Mutations in a nanobody designed against ribosomal protein bL17

The target is bacterial large ribosomal subunit protein bL17.

Target sequence: MRHKKDIKKLGRNKGHRKALMRNLAISLFTHEKIITTEAKAKQLRRVVERLITLGKKGDLSSIRRINSFLNNRDITRKVREIAERYNDREGGYTRIIKIGQRRGDGAKSVIITLI

Starting nanobody, numbered sequentially along the chain: QVQLQESGGGLEQPGGSLRLSCATSGVFSRIINMGWYRQAPGKQRELVATFIGVSTIDYADFVEGRFTISRDNAKNTVYLQMNGLRPEDTAVYYCHAFLRPRGTSDTELYWGQGTQVTVSS

The two are predicted to dock like this:
């Protein structure tokens, strides 16, 4: 019998992962710091930095693209506000900080934060 | 001044169940992460399950639906219901919280003392 881990992985593809990334992004924009696994933080970084870049553009189509991903009008508005913080910056809007203090050790969790 | 207090560990047989509890005391404005890590002998500390914000839950892959995290916000308490226990689940289980204490401007990470879970082989 295959392990439940294998079944979970197979049956939880694109839709579940997208919902998780949406929820993590909402949490990061709300709290500006969260803890998650390193793997999820790296995925989240790409998502969040794209959303901030759209917020910096600020035109109607960009805002609609942000909301299309977040499905959350209040957080979409907050992304626009946060993006103003980065008008003089190109990329690098997040930082990932390892928990546990040792490089390469099994501490797979990180703090991801907006700069 | 913020403290985490864990309970519920113990010895079980394979396939058995345990329920861990962790209460957060002290004065703080909000909890951002709250949940559970574990560390087996000779291994590194790893995530088991955590709340992020109000309703987002992050489970480690090895949980495989066997564990369920829940909480009682009125008591600032998080629970871990552990079903289908296996010998490889043997570890010290640590409560953790990422929160901002009252009177501070930064979010800080707190750990409990740990509670031993042992699953006989």
């Amino acid at each position: 019998m295959r392990h439940k881990k294998d079944i979970k992985k197979l049956g939880r593809n694109k839709g579940h992962r997208k919902a998780l990334m949406r929820n993590l992004a909402i949490s990061l924009f709300t709290h500006e710091k969260i803890i998650t696994t390193e793997a999820k933080a790296k995925q989240l970084r790409r998502v969040v930095e794209r959303l901030i870049t759209l917020g910096k553009k600020g035109d109607l189509s960009s805002i609609r693209r942000i909301n299309s991903f977040l499905n959350n009008r209040d957080i979409t508005r907050k992304v626009r506000e946060i993006a103003e913080r980065y008008n003089d910056r190109e990329g690098g809007y997040t930082r990932i900080i390892k928990i546990g203090q040792r490089r390469g050790d099994g501490a797979k969790s990180v703090i991801i934060t907006l700069i | 001044q913020v403290q985490l207090q864990e309970s519920g560990g113990g010895l079980e047989q394979p396939g058995g169940s345990l329920r861990l509890s962790c209460a957060t005391s002290g004065v703080f404005s909000r909890i951002i992460n709250m949940g559970w890590y574990r560390q087996a002998p000779g291994k590194q500390r790893e995530l088991v399950a955590t709340f992020i914000g109000v309703s987002t839950i992050d489970y480690a892959d090895f949980v495989e639906g066997r564990f369920t995290i829940s909480r009682d916000n009125a008591k600032n308490t998080v629970y871990l219901q552990m079903n289908g226990l296996r010998p490889e689940d043997t570890a010290v289980y640590y409560c953790h919280a990422f929160l901002r204490p009252r009177g501070t401007s930064d979010t800080e990470l707190y750990w409990g003392q740990g509670t031993q879970v042992t699953v006989s082989s």

All structures and effects described here are predicted, and none rests on measured binding.

1. With D58I, D106Y and T107G in the binder, predicted binding weakens sharply. In the starting design, which is the parent, CDR2 Asp58 hydrogen-bonds to target Thr36 and forms a salt bridge with target Lys40. In CDR3, Asp106 pairs with target Lys33, which Thr107 grazes. Removing both carboxylates probably costs these charge pairs, but the variant cannot be placed reliably on the target.

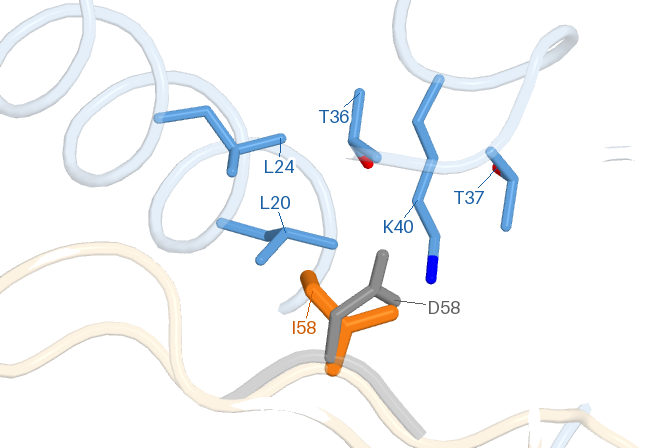
D58I overlaid on the parent's pose near target Thr36, Thr37 and Lys40, with the old side chain gray, the new one orange and target residues blue. Dashes in these pictures mark polar contacts in a single prediction; only those that persist from model to model count as bonds in the text.

2. Relative to the parent, I32R, D58L and Y59L greatly weaken the modelled association. Binder Ile32 in CDR1 rests against target His31 and Ile34, while Asp58 and, marginally, Tyr59 meet target Lys40. The new contacts are uncertain. Plausibly, arginine suits the Ile34 surface poorly and leucine cannot replace the charge of Asp58.

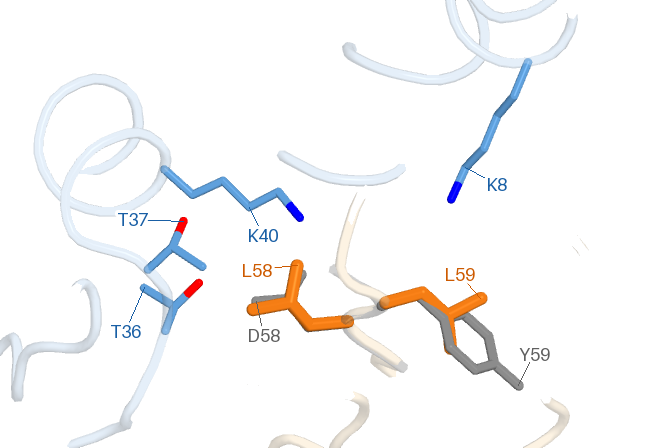
D58L and Y59L overlaid on the parent's pose, with target Lys8, Thr36, Thr37 and Lys40.

3. The I32L, F98Y and D106F variant looks like a large step backward in predicted binding. The parent's Phe98 in CDR3 lies against target Lys33, Ile34, Ile35 and Ile111, a largely nonpolar strand surface. The mutations add a hydroxyl there, reshape the side chain facing target His31 and remove the acid paired with target Lys33. No dependable complex emerges to distinguish these effects.

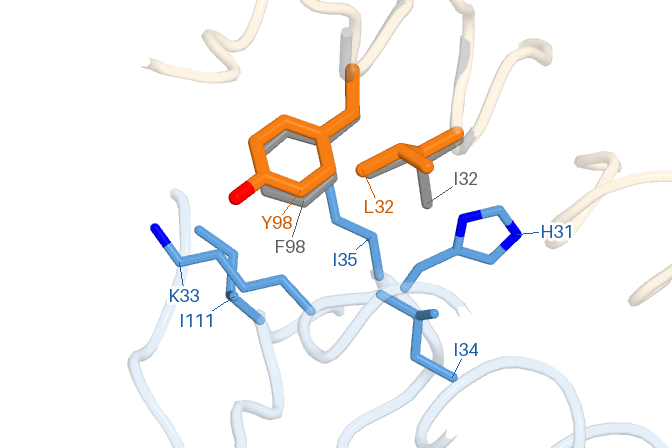
F98Y and I32L overlaid on the parent's pose, with target His31, Lys33, Ile34, Ile35 and Ile111.

4. F98Y alone in the binder is predicted to weaken binding. The added hydroxyl may be awkward to accommodate among the target isoleucines in this parent, although the position of the new ring is uncertain. The milder loss than in variant 3 suggests that I32L, D106F or both add to the damage there.

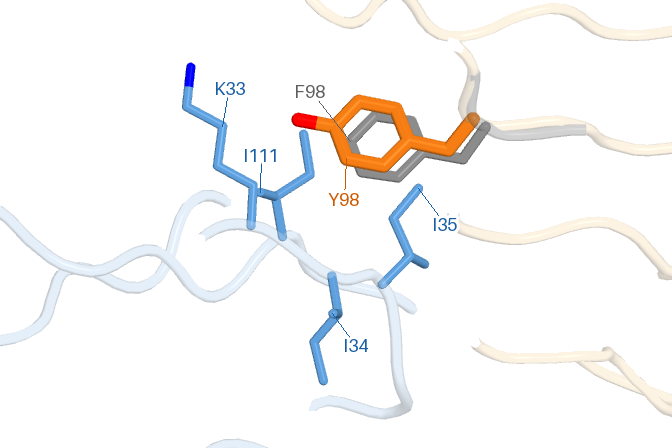
F98Y beside target Lys33, Ile34, Ile35 and Ile111.

5. I52H, T56S and F98W, compared with the parent, are predicted to reduce affinity greatly. Binder Ile52 and Thr56 in CDR2 originally contact target Ile34 and Asn23, respectively. Polar histidine, smaller serine and bulkier tryptophan could each disturb the fit, but the variant has no well-defined binding mode to examine.

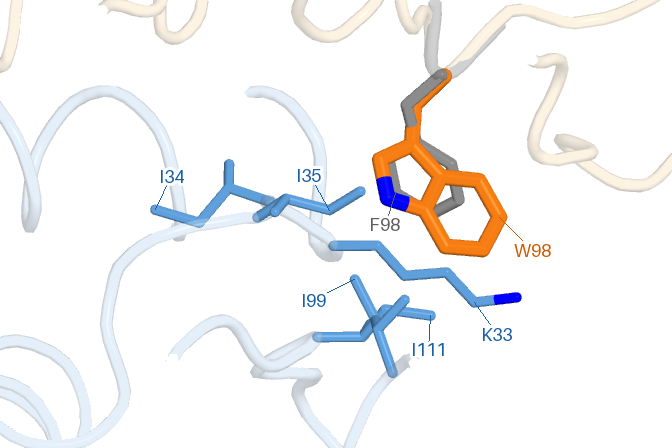
F98W overlaid on the parent's pose, with target Lys33, Ile34, Ile35, Ile99 and Ile111.

6. With D58K, D106S and L109N, computed binding falls steeply, and the binder's placement becomes unreliable. The acids paired with target Lys40 and Lys33 are gone, and the new Lys58 may repel the former. CDR3 also trades Leu109, which leans on target Ile99, for a polar side chain.

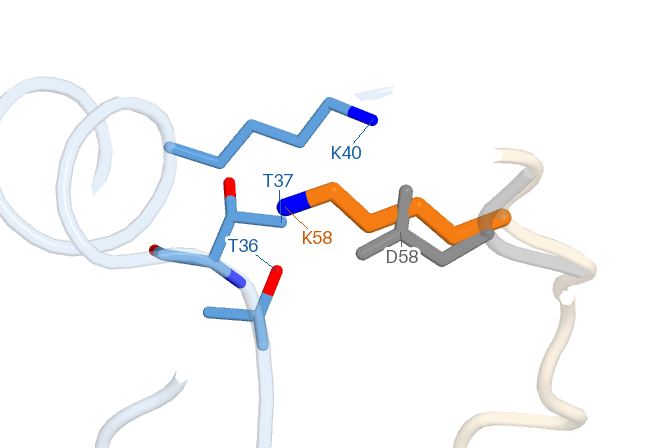
D58K overlaid on the parent's pose, with target Thr36, Thr37 and Lys40.

7. Relative to the parent, I57E strengthens the predicted association. Binder Ile57 in CDR2 has no persistent target contact, and Glu57 only grazes target Leu20. Elsewhere, framework Leu47 now packs against target Ser109, and binder Tyr59 gains a backbone hydrogen bond to target Lys40. The benefit may come from altered seating, or from added negative charge near a basic target. This variant becomes the parent.

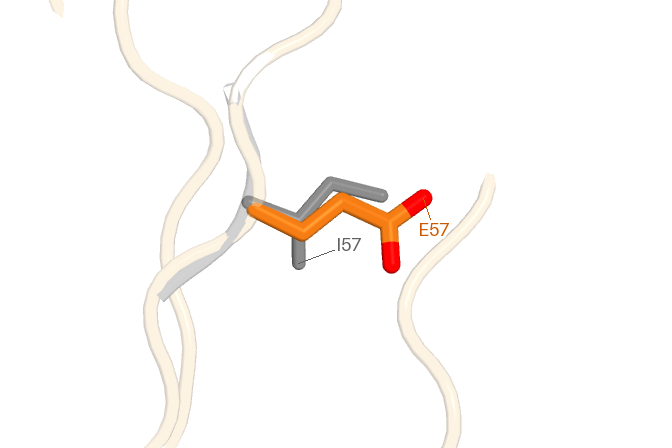
I57E, with no target residue near enough to draw.

8. The S29G, R30I and T104S variant looks like an improvement in predicted binding. Binder positions 29 in CDR1 and 104 in CDR3 make no steady contact before or after, and Ile30 brushes target His31 as Arg30 does in the parent. Binder Arg100, however, gains a hydrogen bond to the backbone of that histidine. An indirect effect on loop conformation is plausible, though no single mutation can be credited. All three are carried forward.

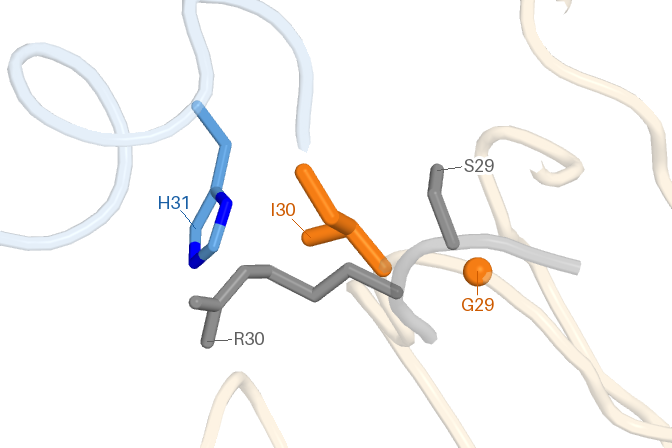
R30I and S29G near target His31.

9. F28D, H96Y and F98Y in the binder are predicted to strengthen binding. Position 28 in CDR1 stays off the interface, Tyr96 retains the histidine's glancing contact with target Ile35, and Tyr98 covers the same target residues as Phe98. Framework Gln44 gains a hydrogen bond to the backbone of target Gln101. Since F98Y alone is unfavorable in variant 4, the accompanying or inherited mutations apparently offset or remove its cost. This variant becomes the parent.

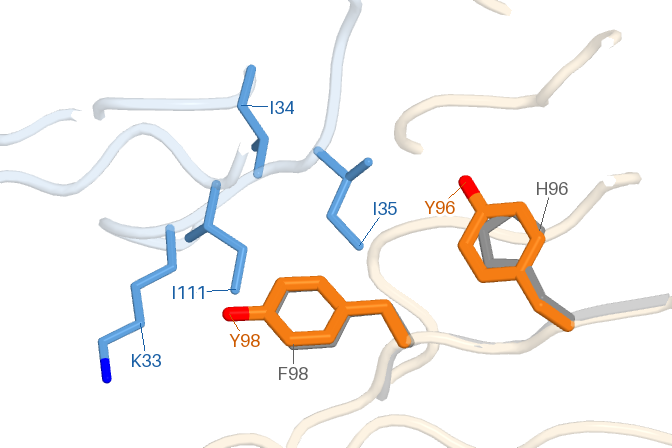
F98Y and H96Y with target Lys33, Ile34, Ile35 and Ile111.

10. N33G, E57R and Y59R, compared with the parent, are predicted to reduce affinity severely, leaving no trustworthy arrangement of the complex. Glycine removes the CDR1 Asn33 side chain, which lies against target Ile35 and hydrogen-bonds to its backbone. The arginines flank binder Asp58 and may counter its attraction to target Lys40, to which Tyr59 is also bonded in the parent.

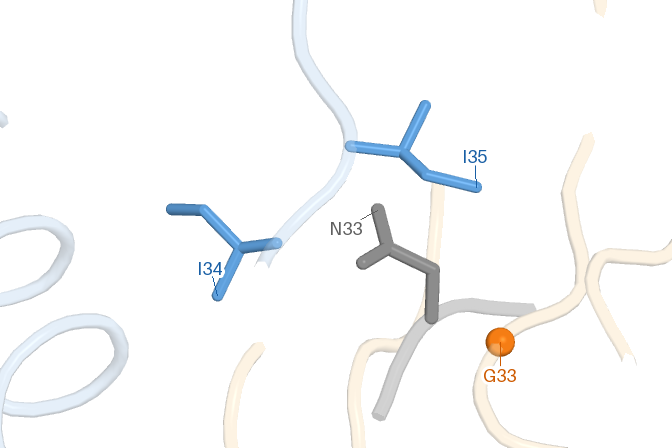
N33G beside target Ile34 and Ile35.

11. With D58P, Y98K and L109N, predicted binding is much weaker, and the new contacts cannot be established. Proline lacks the carboxylate that engages target Thr36 and Lys40, while lysine replaces an aromatic ring with a positive charge beside target Lys33. Either could be costly. Binder Leu109 only skims target Ile35 in this parent.

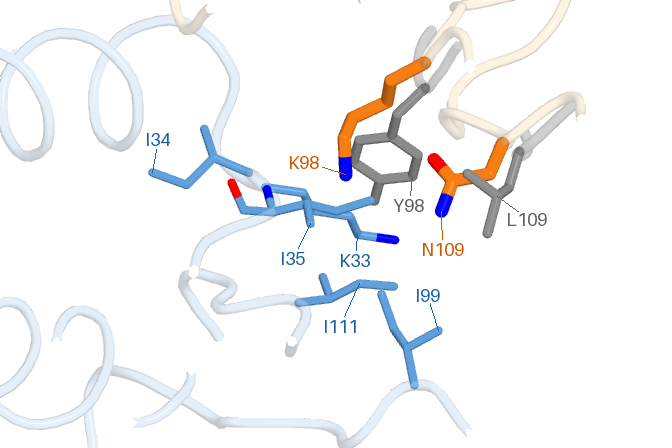
Y98K and L109N overlaid on the parent's pose, with target Lys33, Ile34, Ile35, Ile99 and Ile111.

12. Relative to the parent, I52M, Y59F and R100K greatly weaken the computed association. Binder Met52 contacts target Leu24 and Ser27 on the helix, in place of Ile34 on the strand. Phe59 loses the backbone hydrogen bond to target Lys40, Lys100 no longer holds target His31, and binder Gln44 releases target Gln101. Such scattered losses suggest a shift of the whole binder.

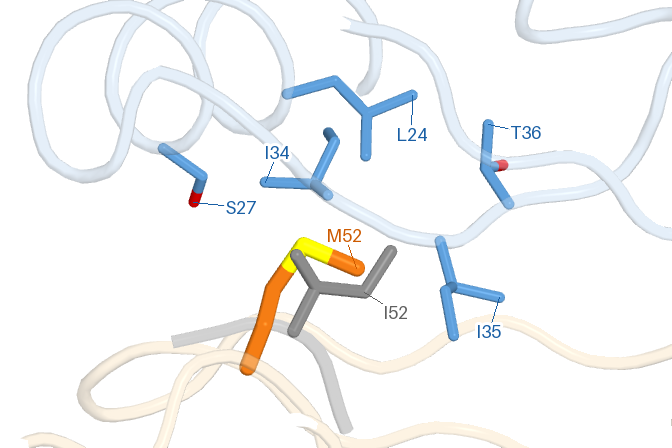
I52M among target Leu24, Ser27, Ile34, Ile35 and Thr36.

13. The V54P variant looks essentially unchanged in predicted binding. Neither valine nor proline at this CDR2 position contacts the target steadily, which probably explains the tolerance. The hydrogen bond from binder Gln44 to target Gln101 disappears, suggesting that it contributes little by itself. The parent is retained.

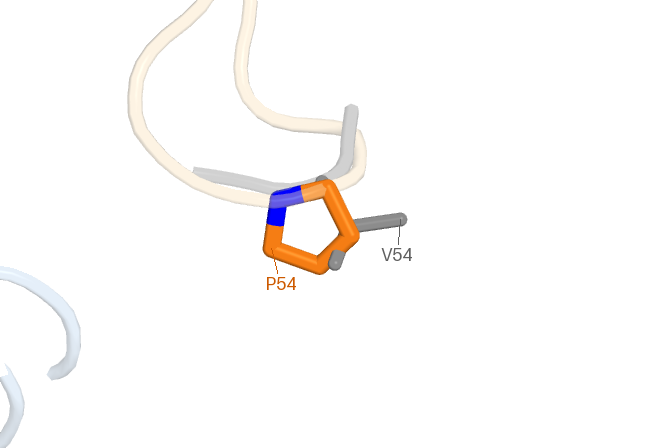
V54P, with no target residue near enough to draw.

14. I32N, I52L and Y98T in the binder are predicted to weaken binding greatly. All three original side chains converge on target Ile34. Making one polar, reshaping another and removing the ring of the third probably disrupts this nonpolar cluster, although the variant's orientation is too uncertain to confirm it.

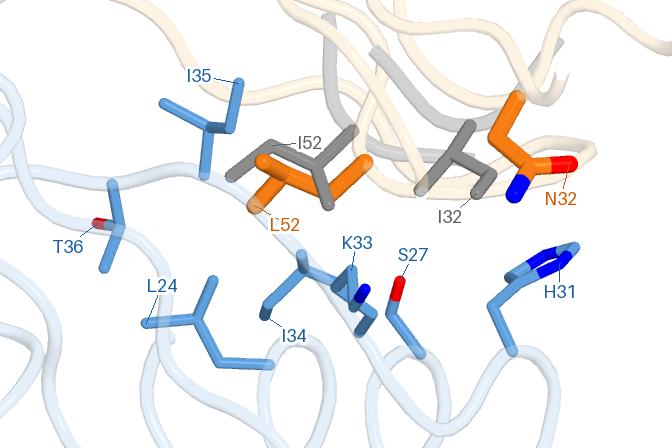
I52L and I32N with target residues including Leu24, Ser27, His31 and Ile34.

15. I52N, compared with the parent, is predicted to reduce affinity. Binder Asn52 keeps contact with target Ile34, adds target Leu24, and hydrogen-bonds to target Ser27 and the Ile35 backbone, while binder Gln44 loses its bond to target Gln101. The new hydrogen bonds may not repay the cost of removing an amide from water, so additional contacts need not mean tighter binding.

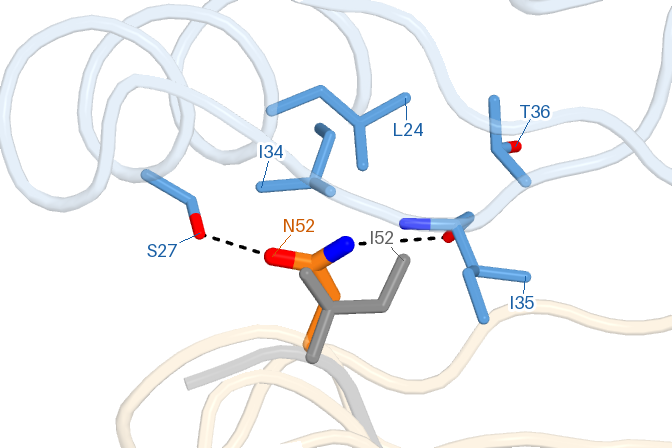
I52N among target Leu24, Ser27, Ile34, Ile35 and Thr36.

16. With N33S, modelled binding weakens. Binder Ser33 loses the hydrogen bond to the backbone of target Ile35 and scarcely reaches that residue, presumably because it is too short. Binder Tyr96 now packs against target Ile35, but this apparently fails to compensate, and binder Ile52 comes away from target Ile34.

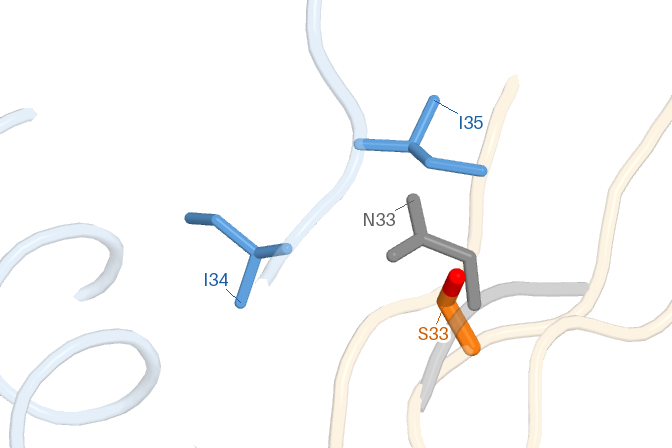
N33S beside target Ile34 and Ile35.

17. Relative to the parent, D58N greatly weakens the predicted association. Binder Asn58 hydrogen-bonds to target Thr36 and Lys40 and still lies against the lysine, but the salt bridge is gone. Because the shape hardly changes, the negative charge appears to be what matters, consistent with the large losses in every other variant that replaces Asp58.

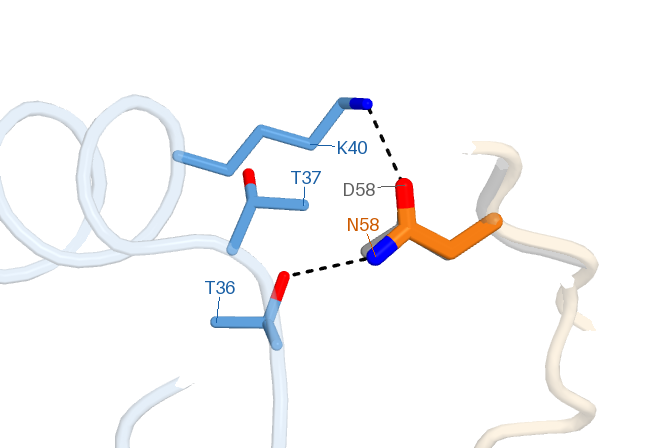
D58N with target Thr36, Thr37 and Lys40.

The best design overall is variant 9, which carries F28D, S29G, R30I, I57E, H96Y, F98Y and T104S. It is predicted to bind far better than the starting nanobody, and its interface is modelled with confidence.

Final sequence: QVQLQESGGGLEQPGGSLRLSCATSGVDGIIINMGWYRQAPGKQRELVATFIGVSTEDYADFVEGRFTISRDNAKNTVYLQMNGLRPEDTAVYYCYAYLRPRGSSDTELYWGQGTQVTVSS

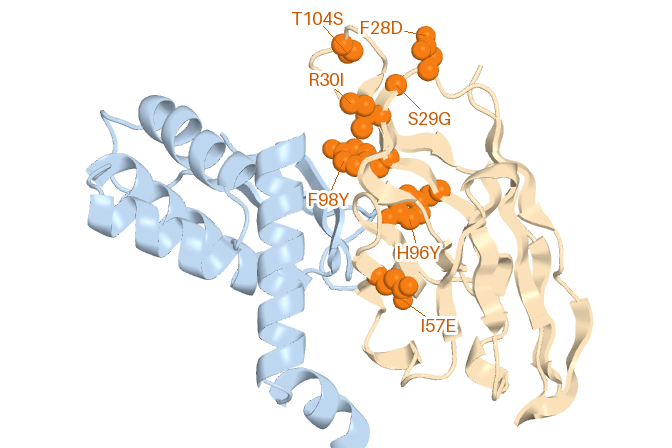
The whole final complex, with the target pale blue, the binder pale orange and side chains that differ from the start as orange spheres.

The predictions favor a binder that covers the target strand from Lys33 to Thr36 and offers target Lys40 a negative charge. Single mutations support aspartate at binder position 58, asparagine at 33 to reach the backbone of target Ile35, and nonpolar isoleucine at 52 against target Ile34. Combined mutations suggest, less directly, keeping binder Ile32, Tyr59 and Arg100, along with phenylalanine or tyrosine at 98, depending on the surrounding sequence. Framework Tyr37 and Leu47 contact target Ser109, and Gln44 meets the target loop around Gln101, but none of these is tested by mutation.

The predicted gains come from variants that preserve this central chemistry and mostly alter its margins, as Glu57 does. The changes to avoid are neutralizing position 58, shortening 33 and making 52 polar, and probably also removing the ring at 98 or adding positive charge near target Lys33 and Lys40.